Mutations in a minibinder against bacterial guanylate kinase

Target, bacterial guanylate kinase: MSSKRGLLFIVSGPSGVGKSTLVARVIARVPGLVYSVSYTTRPQRPTEIEGRDYHFVSRREFERMREAGELIEWAEVYGHLYGRSHAALERELAAGRDVILSIDVQGAAAFRRLPLRSVSIFVLPPSFEVLVERLRARATEHRLSLEQRLAIARQEVQHYRDFDYVIINDRLEEALALLEAIILAERQRRHRMEEEVHAILRTFASGAQARDRTESV

Starting minibinder: MLTVEERIEIAENEFEDIISRTSNSLFYHDFEFKFYRLVDDYEKGGVTAKELKKFLENAKELVEEFEELQ

Folding the sequences together gives this model.
């Protein structure tokens, strides 16, 4: 773990494109990359682990967080509150961990409005026909019809313009390699390497001084 | 009898049937991430088919509790 502030990666794309699969797998491949755990007022189940599955908080505590502006987004789901904390995200980044999320285009737009730098990736299927095939093969009892899901996808793909990178997910391993490459490349931006570079440059100056001393003798 | 790939496909379909009952994208994406983390572990031999099935049973119970609260 570097002492430098971590990067935030946001992965979005239409339903059925495989963004959550890509995120889960890239976390397993790239050291120092974590998912941001959400907050909930739902009571913790015996099989769940605090800080891993959710941050379980009281409704009073959640409302305090919301009123204090600590939540990037929140919603009520079946009588319980769920929220993504700006403060929790900031703690991970300040600790030097990179954070990656898979979210829909509305969630990504909310992140863009924050004074929080992020690297954004949009995932596309190779064609509409492939997306239709993927959606038809999955979730046959989905609450929305296939036609409704496709209409939503048509609207969602127009948002690619709002993202820094585009990945076409045709073959999973190729898309995963591209996502990994983006993360590794962003870590190496010159402005992020200043501490390491200055340490190296000091050795060049010390070596020059040593050579000068030797030659003057 | 089932291959790893066939078992993953069955699990993916079952998961989507369970979680698609919710309209909230924040909840859906968080839970979907957890599922695909587990699928990756299963594919690599790090978890068993029983563990994968247990996750799906827990997810189903959670969604059913939500439906009862409406």
């Amino acid at each position: 773990m570097s002492s430098k502030r971590g990067l935030l990666f946001i992965v979005s794309g239409p339903s059925g494109v495989g963004k959550s699969t890509l995120v889960a797998r890239v976390i397993a491949r790239v050291p120092g990359l974590v998912y941001s755990v959400s907050y909930t007022t739902r009571p913790q189940r015996p099989t769940e682990i605090e800080g891993r599955d959710y941050h379980f908080v009281s409704r009073r505590e959640f409302e305090r967080m919301r009123e204090a502006g600590e939540l990037i987004e929140w919603a009520e789901v079946y009588g319980h509150l769920y929220g993504r904390s700006h403060a929790a995200l900031e703690r991970e980044l300040a600790a030097g961990r990179d954070v990656i999320l898979s979210i829909d285009v509305q969630g990504a737009a909310a992140f863009r409005r924050l004074p929080l730098r992020s690297v954004s990736i949009f995932v596309l299927p190779p064609s509409f026909e492939v997306l239709v095939e993927r959606l038809r093969a999955r979730a046959t009892e989905h609450r929305l019809s296939l036609e409704q899901r496709l209409a939503i996808a048509r609207q969602e793909v127009q948002h690619y313009r709002d993202f820094d990178y585009v990945i076409i997910n045709d073959r999973l391993e190729e898309a995963l390699a591209l996502l990994e490459a983006i993360i590794l490349a962003e870590r190496q931006r010159r402005h992020r390497m200043e501490e390491e570079v200055h340490a190296i440059l000091r050795t060049f100056a010390s070596g020059a001084q040593a050579r000068d001393r030797t030659e003057s003798v | 009898m089932l291959t790893v790939e066939e078992r993953i496909e069955i699990a993916e379909n079952e998961f989507e049937d369970i979680i698609s009952r919710t309209s909230n994208s924040l909840f859906y994406h968080d839970f979907e991430f957890k599922f695909y983390r587990l699928v990756d572990d299963y594919e690599k031999g790090g978890v068993t088919a029983k563990e994968l099935k247990k996750f799906l049973e827990n997810a189903k119970e959670l969604v059913e509790e939500f439906e009862e609260l409406q």

All structures and binding effects described here, however plausible, were computed and not measured.

The first design, R21K/N24S/E32K, ranked worse than the starting sequence, which remained the template. In the binder's first loop, N24 had rested against target V77, while E32 in helix 2 had hydrogen-bonded to target S20. R21 had only grazed the target. The mutant could not be docked with confidence, so the responsible mutation was unclear.

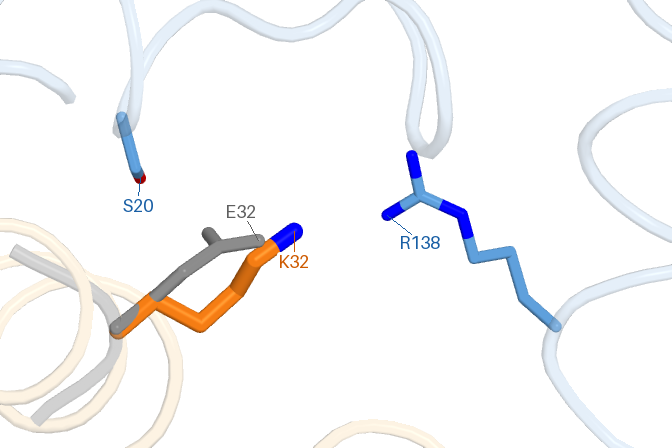
E32K beside target S20 and R138, with the old side chain gray, the new one orange and target residues blue. These views use one predicted model apiece and draw its polar contacts as dashes; the discussion ignores those that don't recur across predictions.

R37H/E43P, both in helix 2, also ranked worse and gave no reliable binding mode. R37 had lain near the like-charged target R52, and E43 had formed a salt bridge with target R25. Proline removed that charge and may have disturbed the helix.

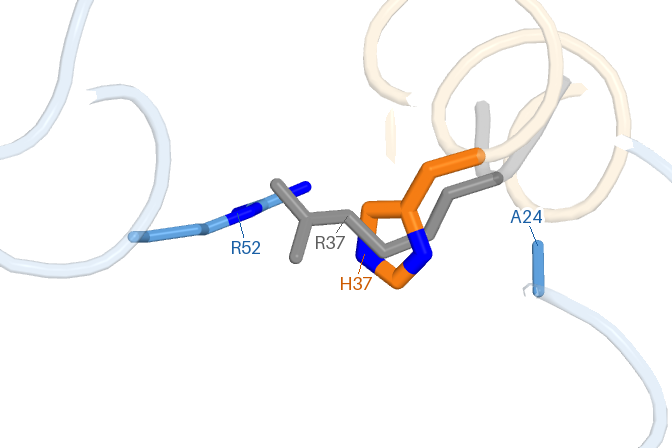
R37H with target A24 and R52.

With D30I/L62S the ranking fell, and the binder's placement was uncertain. D30 in helix 2 had hydrogen-bonded to target Y35 and S38 and paired with target R84, a polar network that isoleucine cannot supply. L62 in helix 3 had made only marginal contact.

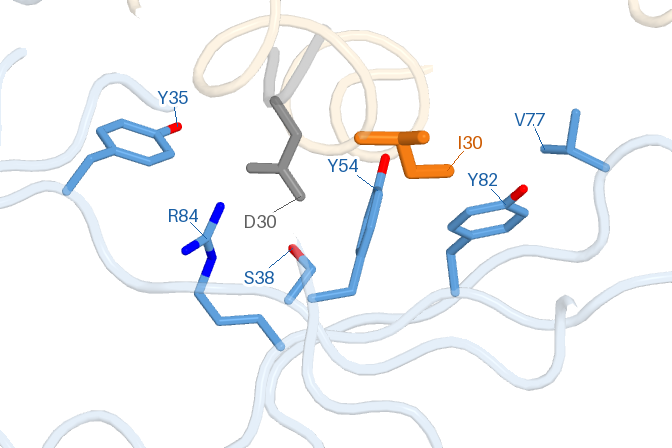
D30I among target Y35, S38, Y54 and R84.

F33E/F66Y ranked below the template and yielded no dependable complex. F33 in helix 2 had sat against target V23, A24, I27 and Y35, a hydrophobic patch probably ill suited to a carboxylate. F66 in helix 3, changed more conservatively, had contacted target V77 and Y78.

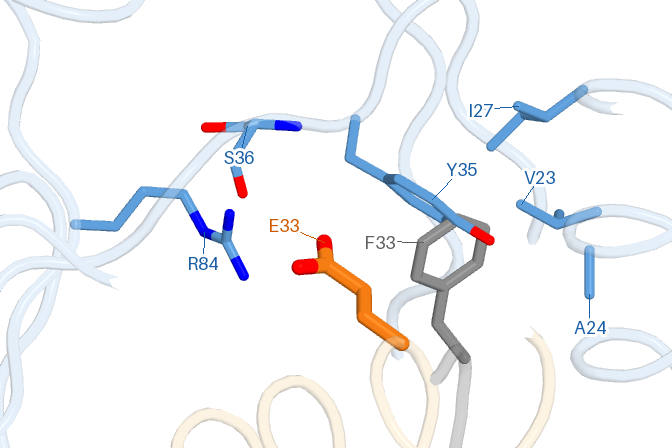
F33E with target V23, A24, I27 and Y35.

S20D/L26D/L62E likewise ranked worse, with no convincing position on the target. Binder S20 in helix 1 had touched target H142, and L26 near the start of helix 2 had lain against target E73. Aspartate beside that glutamate may have been repelled, although all three mutations added negative charge.

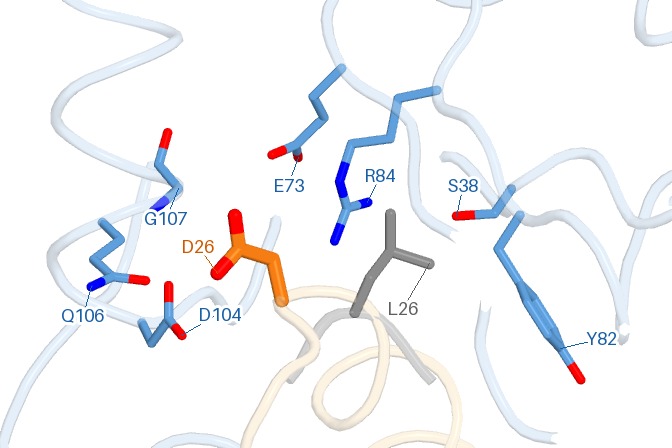
L26D with target E73, Y82, R84 and D104.

H29N/D40Y ranked better and became the template. In helix 2, N29 kept the histidine's contact with target I103 and its hydrogen bond to the backbone of target D104, but no longer touched target S102. Whereas D40 had hardly reached target R25 and A28, Y40 lay against both. This added packing was a plausible source of the gain, though neither mutation was tested alone.

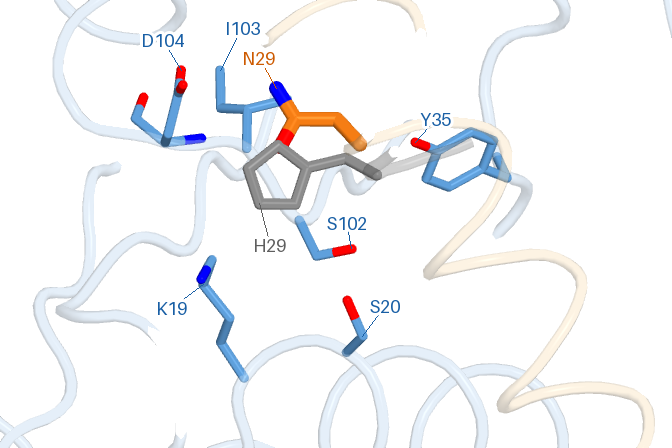
H29N with target S102, I103 and D104.

E16D/E67K ranked about the same, and the template was kept. In helix 1, E16 had touched target A139 and H142 and paired with target R149, whereas the shorter D16 contacted and paired with target R138. One salt bridge thus replaced another, perhaps explaining the even result. Position 67 in helix 3 made no stable contact with either side chain.

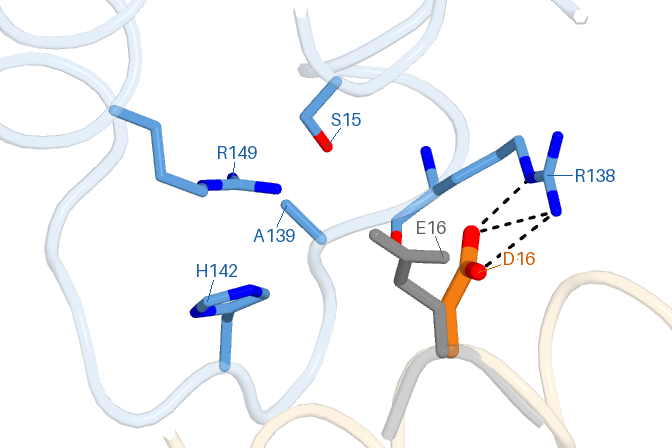
E16D with target R138, A139, H142 and R149.

K34D/N58D ranked worse and could not be placed reliably. K34 in helix 2 had contacted target D53 and Y54 and hydrogen-bonded to the backbone of the former, so the mutation probably brought two acids together. N58 in helix 3 had hydrogen-bonded to target T47.

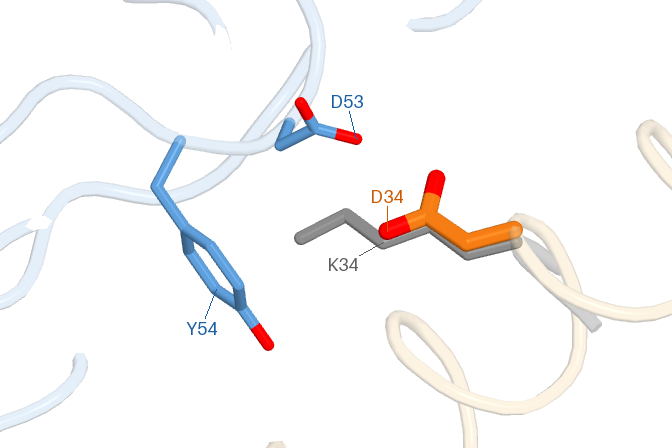
K34D with target D53 and Y54.

E16D/L38R/N58D ranked far better and was adopted as the template. L38 in helix 2 had made no lasting contact, but R38 formed a salt bridge with target D53 and a hydrogen bond to the backbone of target T47. D58 kept the hydrogen bond to that threonine and added packing and a bond to its backbone. D16 again paired with target R138, and binder D41 gained a salt bridge to target R52. Since E16D and N58D had appeared earlier without a gain, L38R was the likeliest contributor, possibly together with D58. The result also pointed to K34D as the liability in the preceding design.

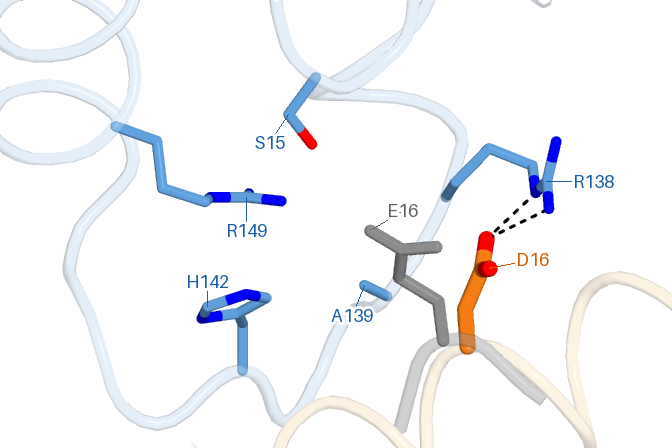
E16D with target R138, A139, H142 and R149.

F33Q/Y36E/K54D ranked worse than this template. Q33 still touched target V23 and Y35 but lost target A24 and I27, covering less of the hydrophobic patch. In helix 2, E36 remained against target S20 and T21 but exchanged the tyrosine's hydrogen bond to target R138 for one to T21. D54 in helix 3 gave up most of the lysine's contact with target T47.

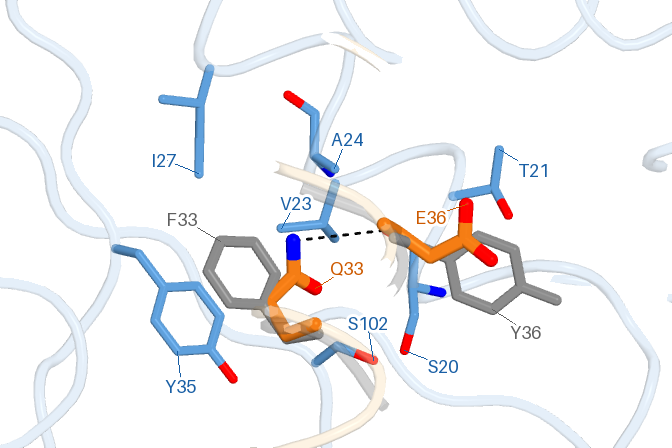
F33Q and Y36E with target S20, T21, V23, A24, I27 and Y35.

The ranking also dropped for D17N/F33Q. In helix 1, N17 rested against target E141 without the like-charge pairing of D17, which should have been favorable. Q33, however, retained only target V23 from the phenylalanine's contacts, and binder R38 lost its hydrogen bond to the target T47 backbone. The reduced hydrophobic packing seemed the more likely cause.

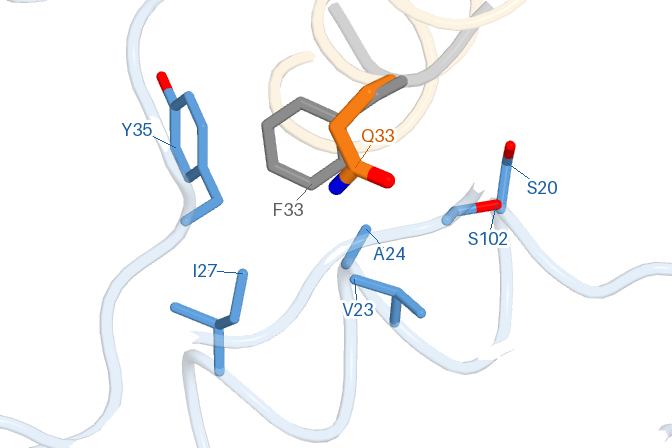
F33Q with target V23, A24, I27 and Y35.

Y40V/L62I ranked better, and both mutations were carried forward. V40 contacted target A24 and R25, where the tyrosine had contacted R25 and A28, suggesting that this helical surface did not need a large ring. I62 kept the leucine's contact with target R42 and also reached target R45. Elsewhere, binder R37 gained a salt bridge to target D53. The separate contributions were not resolved.

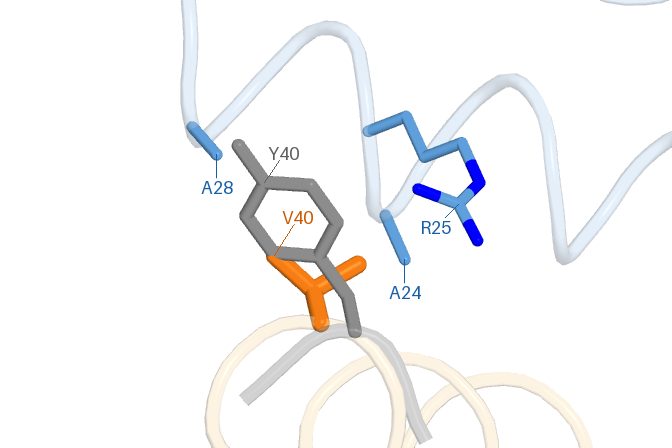
Y40V with target A24, R25 and A28.

S20Y/Y36M ranked below the template. Y20 kept the contact with target H142 and added target A139, but lost the serine's backbone hydrogen bond to the backbone of target R143. M36 still lay against target S20 and T21 but could not replace the tyrosine's hydrogen bond to target R138. The lost bonds may have outweighed the extra packing.

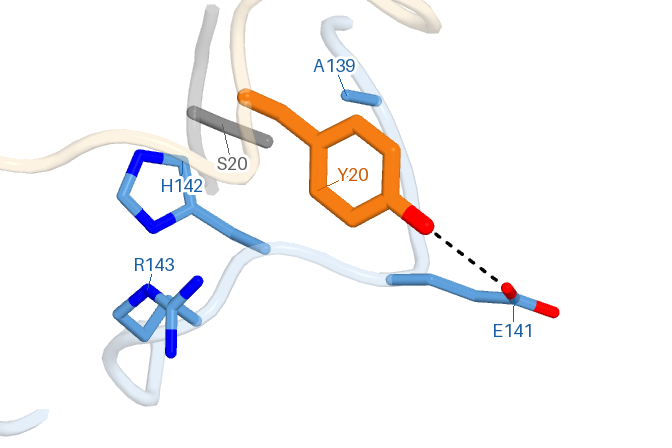
S20Y with target A139, H142 and R143.

F33Q/K34P ranked worse as well. Q33 hydrogen-bonded to target S102 and the backbone of target S20, but again left target A24 and I27. P34 kept contact with target D53 while losing the lysine's packing on target Y54 and salt bridge to target E48. The neighboring binder residues Y36 and R37 also lost polar contacts, consistent with proline distorting helix 2.

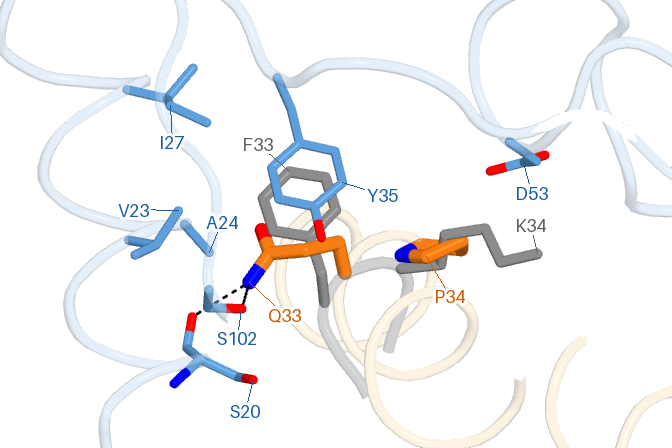
F33Q and K34P with target V23, A24, I27, Y35, D53 and S102.

K44R/E61D left the ranking essentially unchanged and was not retained. Late in helix 2, R44 packed against target A28 and hydrogen-bonded to its backbone, where the lysine had only brushed it. In helix 3, the shorter D61 lost the glutamate's salt bridge to target R45. The gain and loss may have cancelled.

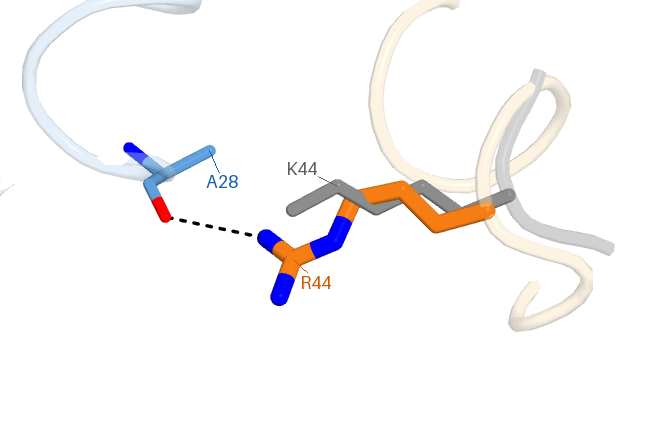
K44R with target A28.

T22I/K34N ranked better and replaced the template. In the first loop, I22 lay against target Y78, where the threonine had made no consistent contact. N34 gave up the salt bridge to target E48 and the contact with target Y54, but hydrogen-bonded to the target D53 backbone and removed a positive charge from beside target R42. A neutral amide may have suited this mixed-charge site, although I22 could equally have accounted for the gain.

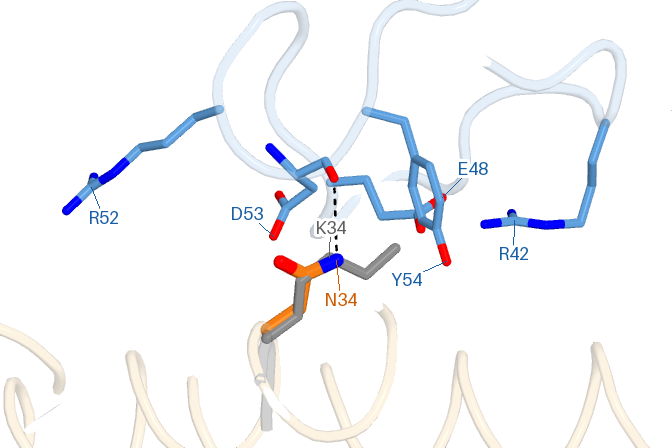
K34N with target R42, E48, D53 and Y54.

D17N/E32S ranked better still, and both mutations entered the template. D17 had hydrogen-bonded to target T140, whereas N17 packed against target A139 and E141 and bonded to the backbone at T140 and E141. An uncharged side chain probably fitted more easily beside that glutamate. S32 lost the hydrogen bond to target S20 and scarcely touched it, so its own contacts offered no explanation for the gain. The result further implicated F33Q in the earlier decline of D17N/F33Q.

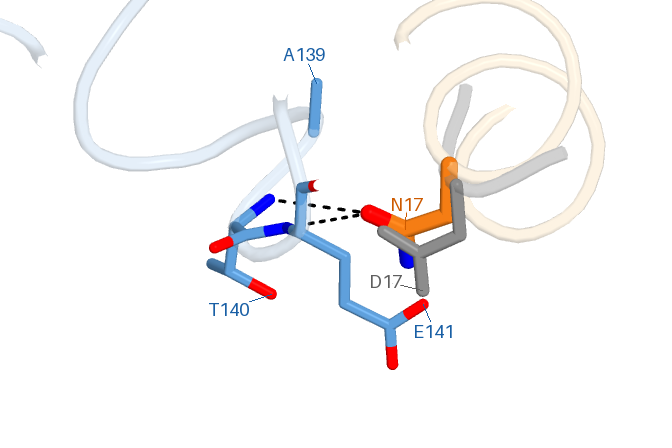
D17N with target A139, T140 and E141.

N29H/R38L, which restored two starting residues, ranked worse. H29 contacted target S102 and I103 just as the asparagine had. L38, however, lost the salt bridge to target D53 and the hydrogen bond to the target T47 backbone, and binder F55 and D58 also lost contacts with that threonine. This supported the inference that R38 helped secure this part of the interface.

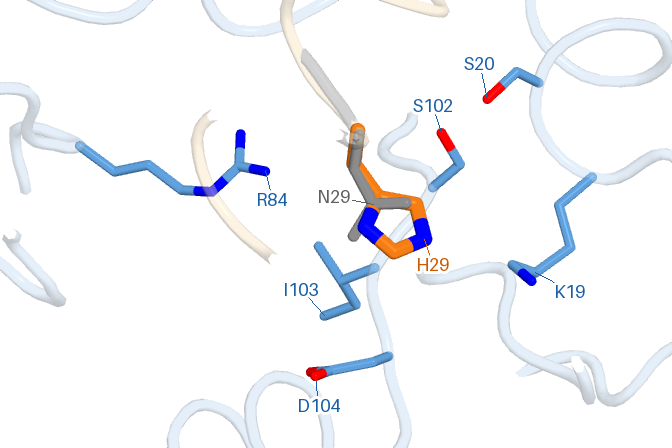
N29H with target S102, I103 and D104.

The best design overall was the template obtained with D17N/E32S. It carried E16D/D17N/T22I/H29N/E32S/K34N/L38R/D40V/N58D/L62I, ranked far better than the starting sequence and had a confidently predicted interface.

Its sequence was: MLTVEERIEIAENEFDNIISRISNSLFYNDFSFNFYRRVVDYEKGGVTAKELKKFLEDAKEIVEEFEELQ

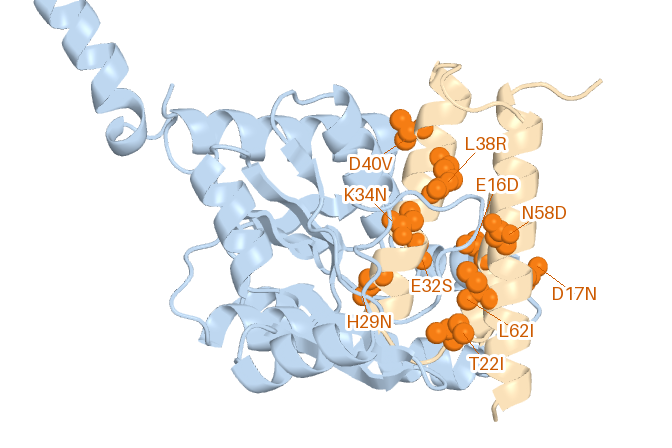
The final complex, with the target pale blue, the binder pale orange and side chains that differ from the start as orange spheres.

Overall, the predictions favored a binder whose helix 2 matched both the hydrophobic and the polar parts of this target. Phenylalanine at 33 covered target V23, A24, I27 and Y35, while L26 and F27 lay against target Y82. Aspartate at 30 engaged target Y35, S38 and R84, and arginine at 38 bridged target D53 and T47. Small neutral amides suited positions 29 and 34, tyrosine at 36 covered target S20 and T21, and valine sufficed at 40.

On either side, the predictions favored aspartate at 16 for target R138, asparagine at 17 for the backbone of target T140 and E141, and serine at 20 beside target H142. In helix 3, they favored aspartate at 58 for target T47, glutamates at 61 and 65 for target R45, and hydrophobic I62 and F66 against target R42.

The predictions disfavored designs with polar residues at 33, aspartate at 26 or 34 next to target acids, proline in helix 2, or loss of D30, Y36 or R38. Because every design combined mutations, these preferences for individual positions remained inferences.